Biochemist: The target is tRNA threonylcarbamoyladenosine biosynthesis protein TsaE, from Candidatus Woesebacteria: MEIFTKSAAETKEAGKRFANDLIKSEKTHLTAALIGDLGSGKTTFVQGFAECLGINQRILSPTFILMRKYLVTNFPDRFKGLYHVDFYRIPENPHEEARNLGLFELWGQVGNIVLIEWGEKVKDLLPLDSYLVEFKHQGQGIRNIAVNTLKR

The starting antibody Fv, numbered sequentially along each chain, is: VH: EVQLVESGGGVVQPGRSLRLSCAASGFTSSLILDHWVRQAPGKGLEWVAVIWYKSTRKYYADSVKGRFTISRDNSKSTLYLQMNNLRAEDTAVYYCARLTLEDPTESTQQQEINWYWGQGTLVTVSS VL: QSVLTQPPSVSAAPGQKVTISCSGSSSNPGLDEVSWYQQLPGTAPKLLIYDDDERPSGIPDRFSGSKSGTSATLGITGLQTGDEADYYCGTESDKPFTYVFGGGTKLTVL

Structural biologist: All the structures and binding outcomes we discuss are computed predictions, not measurements.

Biochemist: Could heavy S30T with heavy Q110G strengthen binding?

Structural biologist: No, predicted binding stays level, so the parent, our best design so far, is kept. Heavy position 30 has no steady target contact either way. In CDR-H3, heavy Gln110 rests against target Gln57 and Tyr70, which glycine only grazes. New contacts from heavy Gln109 to target Gly54 and Ile55 may compensate.

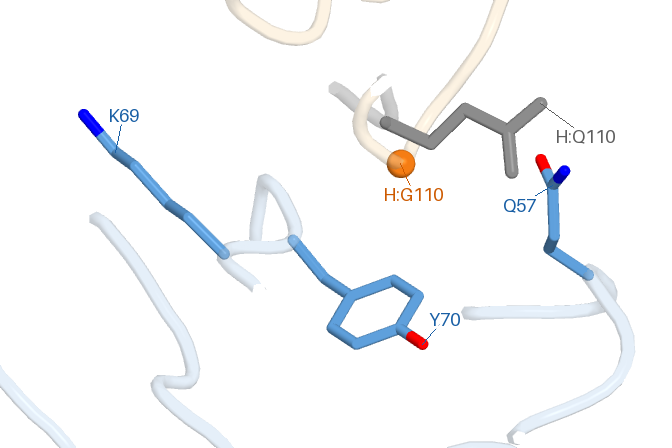
Heavy Q110G, with the old side chain gray, the new residue orange, and target Gln57, Lys69 and Tyr70 blue. In every panel, a dashed line is a polar contact in that particular model; the description keeps to bonds found in a majority of the models.

Biochemist: Does heavy Q110E with light D52P tend to improve or spoil binding?

Structural biologist: It is predicted to spoil it badly. Heavy Glu110 keeps target Tyr70 but loses Gln57. Proline removes light Asp52's salt bridge to target Arg58, and light Asp32 loses its bridge to target Arg89. The lost charge pairing is a plausible cause, though neither mutation is tested alone.

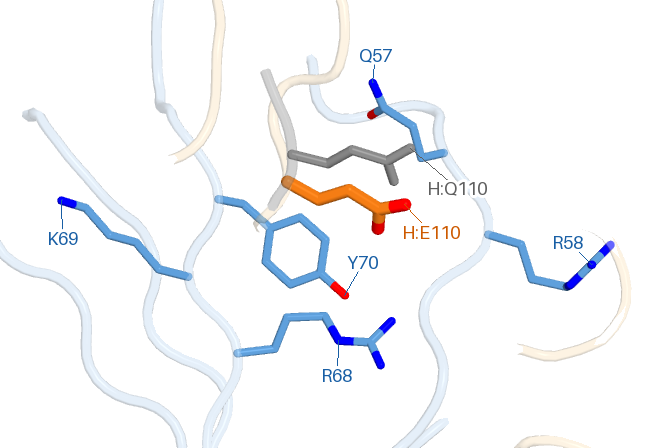
Heavy Q110E beside target Gln57, Arg58 and Tyr70.

Biochemist: Would swapping the parent for the light E92K, light F97M variant improve our hit?

Structural biologist: No, it is a predicted setback. Both positions still touch target Phe64, and light Lys92 hydrogen-bonds to target Thr63. However, the lysine puts positive charge near target Arg89, probably unfavorably, and that arginine loses its contacts with light residues 97 and 32.

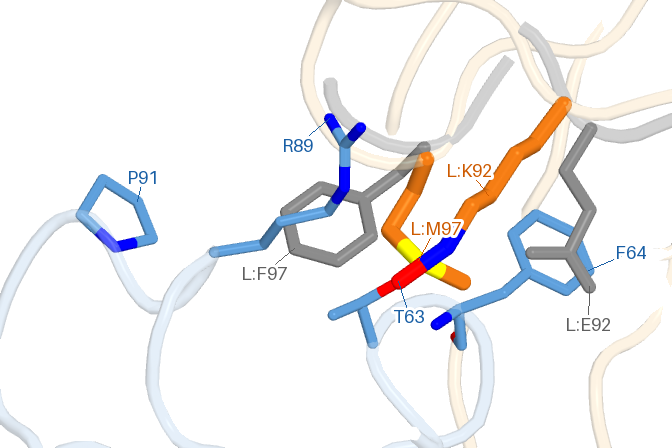
Light E92K and F97M with target Thr63, Phe64 and Arg89.

Biochemist: Is binding lower or higher after heavy K54H?

Structural biologist: Neither; the prediction is essentially the same, and the parent stays. Both side chains lie against target Asn100 from CDR-H2. Histidine adds a hydrogen bond to target Glu97 without evident benefit.

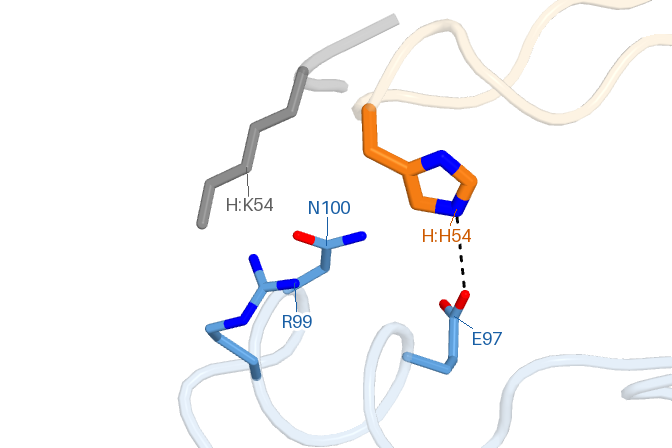
Heavy K54H near target Glu97 and Asn100.

Biochemist: Is heavy T56H with heavy P104R bad news for binding?

Structural biologist: No, good news: predicted binding rises, and this becomes the parent. Heavy Thr56 has no steady contact, whereas histidine hydrogen-bonds to target Glu97 and leans on Asn100. Heavy Tyr53 also bonds to that glutamate. Heavy Arg104 gives up proline's contacts with target Lys69 and Leu71, so the histidine seems the likelier contributor, although this trial cannot separate them.

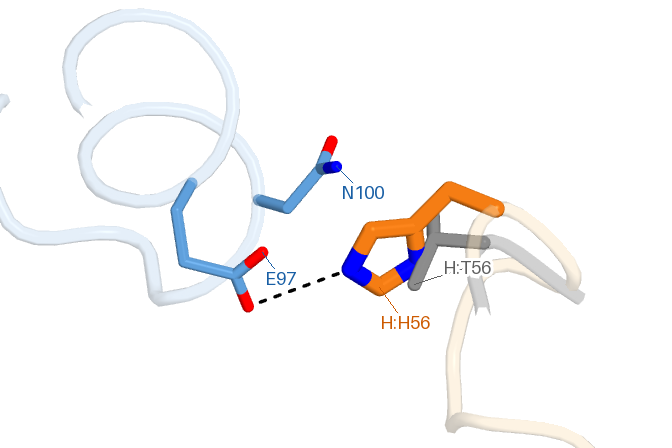
Heavy T56H with target Glu97 and Asn100.

Biochemist: So if I introduce L33S, W52R and Q110G in the heavy chain, does binding go down?

Structural biologist: No, it is predicted to go up, and all three carry forward. Heavy Ser33 only brushes target Phe64, where leucine presses against it. Heavy Arg52 trades tryptophan's contacts with target Leu66, Ile90 and Glu97 for a hydrogen bond to the Phe64 backbone. Heavy Gly110 replaces side-chain packing with a backbone hydrogen bond to target Gln57. Together, these changes apparently outweigh losing the bonds from heavy Tyr53 and His56 to target Glu97.

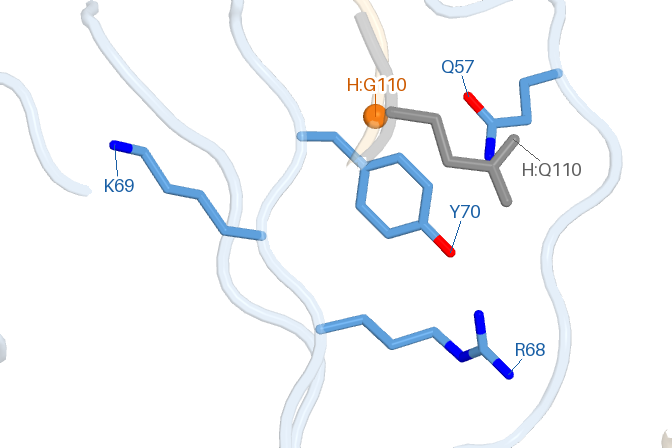
Heavy Q110G alongside target Gln57, Lys69 and Tyr70.

Biochemist: Could heavy S33Q with light D52F boost binding?

Structural biologist: No, it is expected to reduce it. Heavy Gln33 reaches target Phe64, but heavy Arg52 and Leu99 lose their hold on that residue. Light Phe52 lies against target Arg58 and Leu60, yet cannot form aspartate's salt bridge to the arginine. Either exchange could be costly.

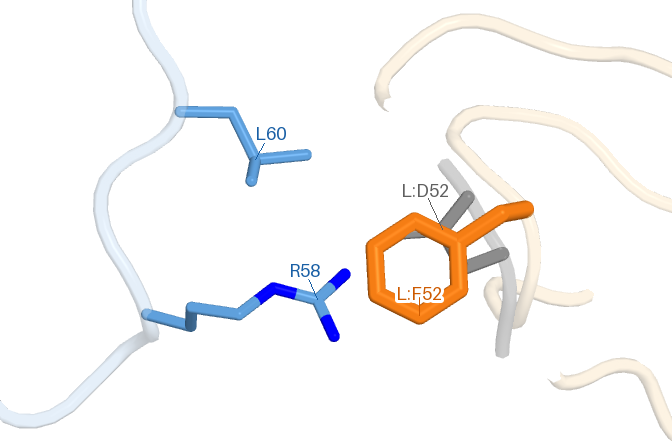
Light D52F beside target Arg58 and Leu60.

Biochemist: Do heavy G110F, light D53I and light F97Y together improve or spoil binding?

Structural biologist: They spoil it, by prediction. Heavy Phe110 rests on target Gln57 and Tyr70 but lacks glycine's backbone hydrogen bond. Light Ile53 forfeits a salt bridge to target Arg58. Light Tyr97 keeps target Leu66 and Ile90 while losing Phe64 and Arg89, perhaps shifting to accommodate its hydroxyl. No single mutation can be blamed.

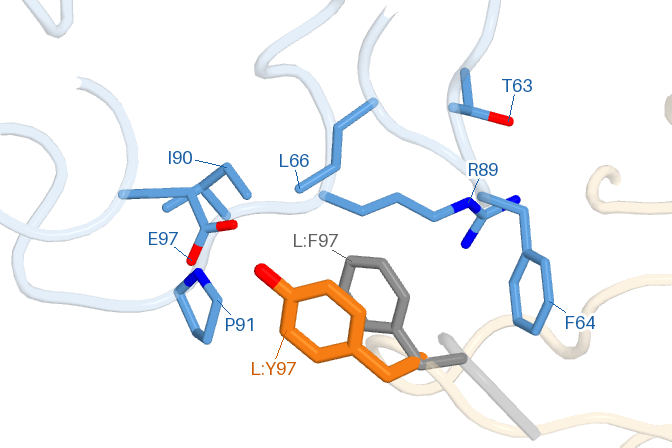
Light F97Y among target Phe64, Leu66, Arg89 and Ile90.

Biochemist: Would the heavy T108S, heavy Q109G variant improve on the parent?

Structural biologist: No, it is modelled as a lateral change and is not kept. Heavy residue 108 exchanges its contacts with target Leu71 for hydrogen bonds to Thr73, and picks up the target Ile55 contact that heavy residue 109 loses. Heavy Gly109 still pairs with target Leu71 backbone to backbone, which needs no side chain.

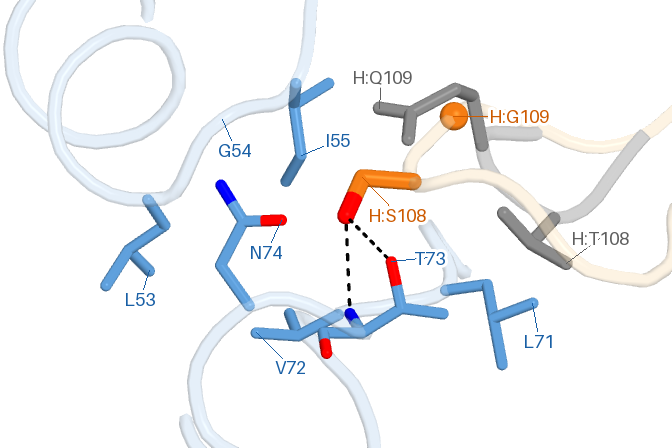
Heavy T108S and Q109G with target Ile55, Leu71 and Thr73.

Biochemist: Is binding lower or higher after heavy I32Y with heavy Q109G?

Structural biologist: Lower, in the prediction. Heavy Ile32 in CDR-H1 sits against target Ile65, which tyrosine scarcely reaches. Heavy Gly109 again keeps its backbone bond and loses target Ile55. Since glycine is tolerated in the previous trial, I suspect the tyrosine, though heavy Ser108 may be compensating there.

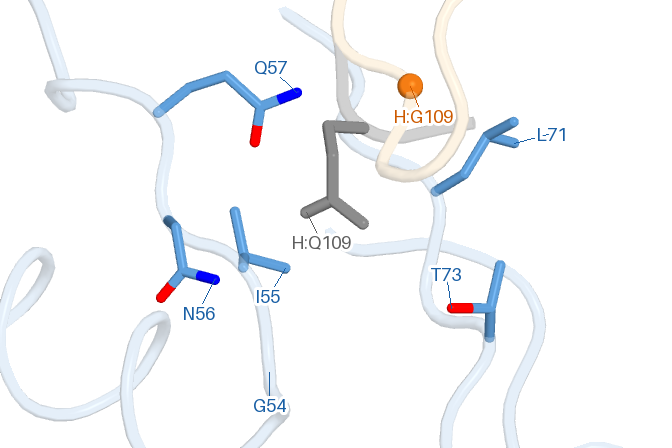
Heavy Q109G near target Ile55, Gln57 and Leu71.

Biochemist: Is heavy S33V bad news?

Structural biologist: Yes, predicted binding suffers greatly. Valine makes fuller contact with target Phe64 than serine does, but heavy Leu99 loses that ring and heavy Ile32 loses target Ile65. New contacts from heavy Leu31 and Arg52 do not rescue it. Leucine and glutamine here also belong to less favored designs, suggesting that larger side chains disturb neighboring packing.

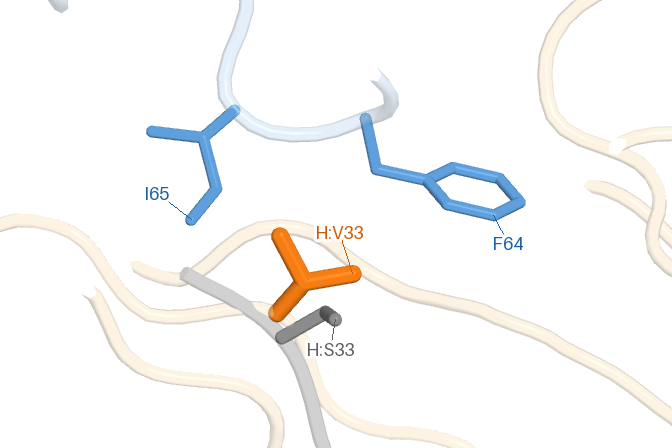
Heavy S33V beside target Phe64 and Ile65.

Biochemist: If I introduce I32T, K54M and S55P in the heavy chain, does binding go down?

Structural biologist: Yes, computed binding drops. Heavy Met54 preserves the contact with target Asn100, and heavy Pro55 meets that residue more fully than serine. The smaller, more polar heavy Thr32 largely loses target Ile65. That echoes the tyrosine result, though position 32 again does not change alone.

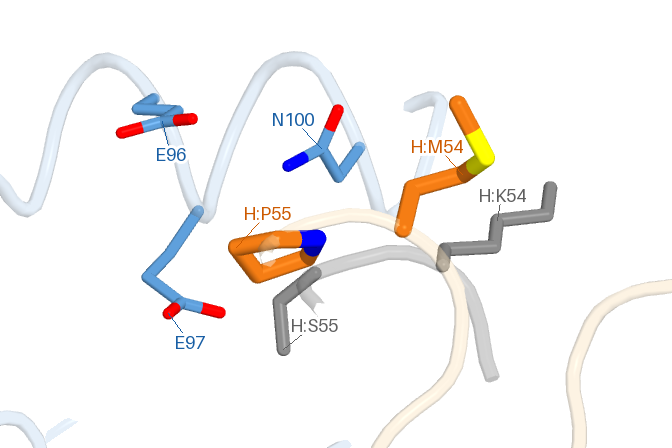
Heavy K54M and S55P with target Glu96, Glu97 and Asn100.

Biochemist: Could heavy L101M with light F97L boost binding?

Structural biologist: No, the prediction is weaker binding. Heavy Met101 touches target Ile65, as leucine does. Light Leu97 retains target Phe64 and Arg89 but loses Leu66 and Ile90, so phenylalanine's broad ring may cover this largely hydrophobic patch better. The methionine could also contribute.

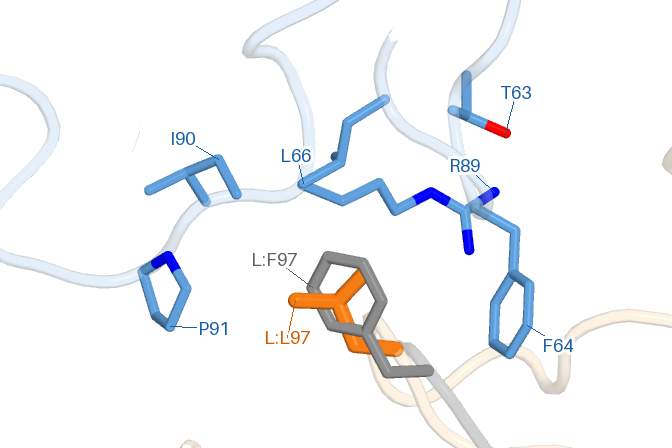
Light F97L among target Phe64, Leu66, Arg89 and Ile90.

Biochemist: Does heavy R104P tend to improve or spoil binding?

Structural biologist: It is predicted to improve it, giving a new parent. Arginine merely skims target Gln57, while the restored proline nestles against target Leu71. Heavy Gln109 gains hydrogen bonds to the backbone of target Asn56 and Gln57, and heavy Gln111 pairs backbones with target Lys69. Proline's rigidity may steady CDR-H3. This also suggests that heavy T56H accounts for the earlier gain.

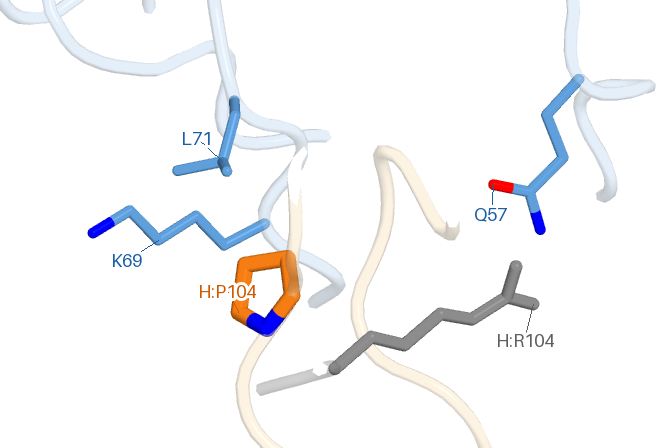
Heavy R104P near target Gln57, Lys69 and Leu71.

Biochemist: Would swapping the parent for the heavy E112Q, light D32Y variant improve our hit?

Structural biologist: Yes, it is a predicted improvement, and both are kept. Heavy residue 112 goes from no steady contact to grazing target Gln57. Light Tyr32 replaces a salt bridge to target Arg89 with a hydrogen bond and packing, a common way for tyrosine to engage arginine. The light Asp94 backbone also bonds to that arginine, and light Glu92 to target Thr63. The contacts point toward the tyrosine, but its effect is not isolated.

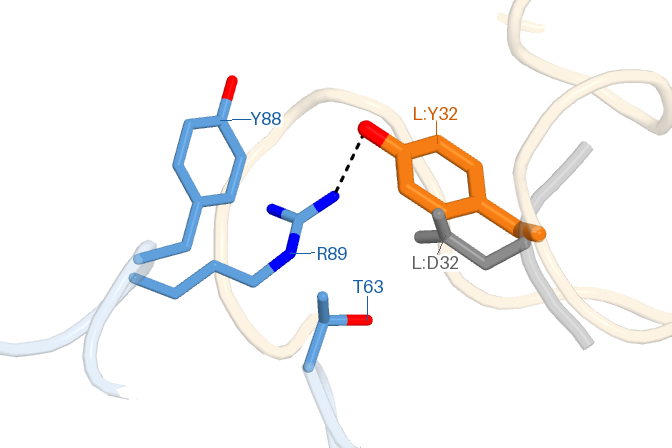
Light D32Y with target Thr63, Tyr88 and Arg89.

Biochemist: Which design is best overall?

Structural biologist: That one, predicted to bind far better than the start, with a confidently modelled interface. It carries heavy L33S, W52R, T56H, Q110G and E112Q, plus light D32Y: VH: EVQLVESGGGVVQPGRSLRLSCAASGFTSSLISDHWVRQAPGKGLEWVAVIRYKSHRKYYADSVKGRFTISRDNSKSTLYLQMNNLRAEDTAVYYCARLTLEDPTESTQGQQINWYWGQGTLVTVSS VL: QSVLTQPPSVSAAPGQKVTISCSGSSSNPGLYEVSWYQQLPGTAPKLLIYDDDERPSGIPDRFSGSKSGTSATLGITGLQTGDEADYYCGTESDKPFTYVFGGGTKLTVL

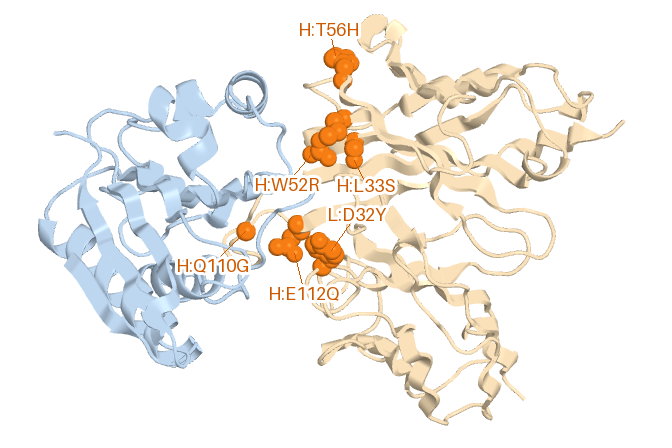
The final complex, with the target pale blue, the binder pale orange, and side chains that differ from the start as orange spheres.

Biochemist: What does this target want from a binder?

Structural biologist: The predictions favor hydrophobic cover for target Phe64, Ile65 and Leu66, from heavy Ile32, Leu99 and Leu101 and light Phe97. Beside these, they favor a small serine at heavy 33, with heavy Arg52 bonding to the target backbone. In CDR-H3 they favor proline at heavy 104, and backbone hydrogen bonds from heavy Gln109, Gly110 and Gln111 to target Leu71, Gln57 and Lys69.

The target's arginines appear to suit acidic partners: light Asp51 for Arg68, light Asp52 and possibly Asp53 for Arg58, and light Glu92, joined by Tyr32, for Arg89.

The clearest things to avoid are valine at heavy 33 and arginine at heavy 104. Less certainly, since the mutations come in groups, the predictions disfavor removing the CDR-L2 acids, putting positive charge near target Arg89, and replacing heavy Ile32 or light Phe97.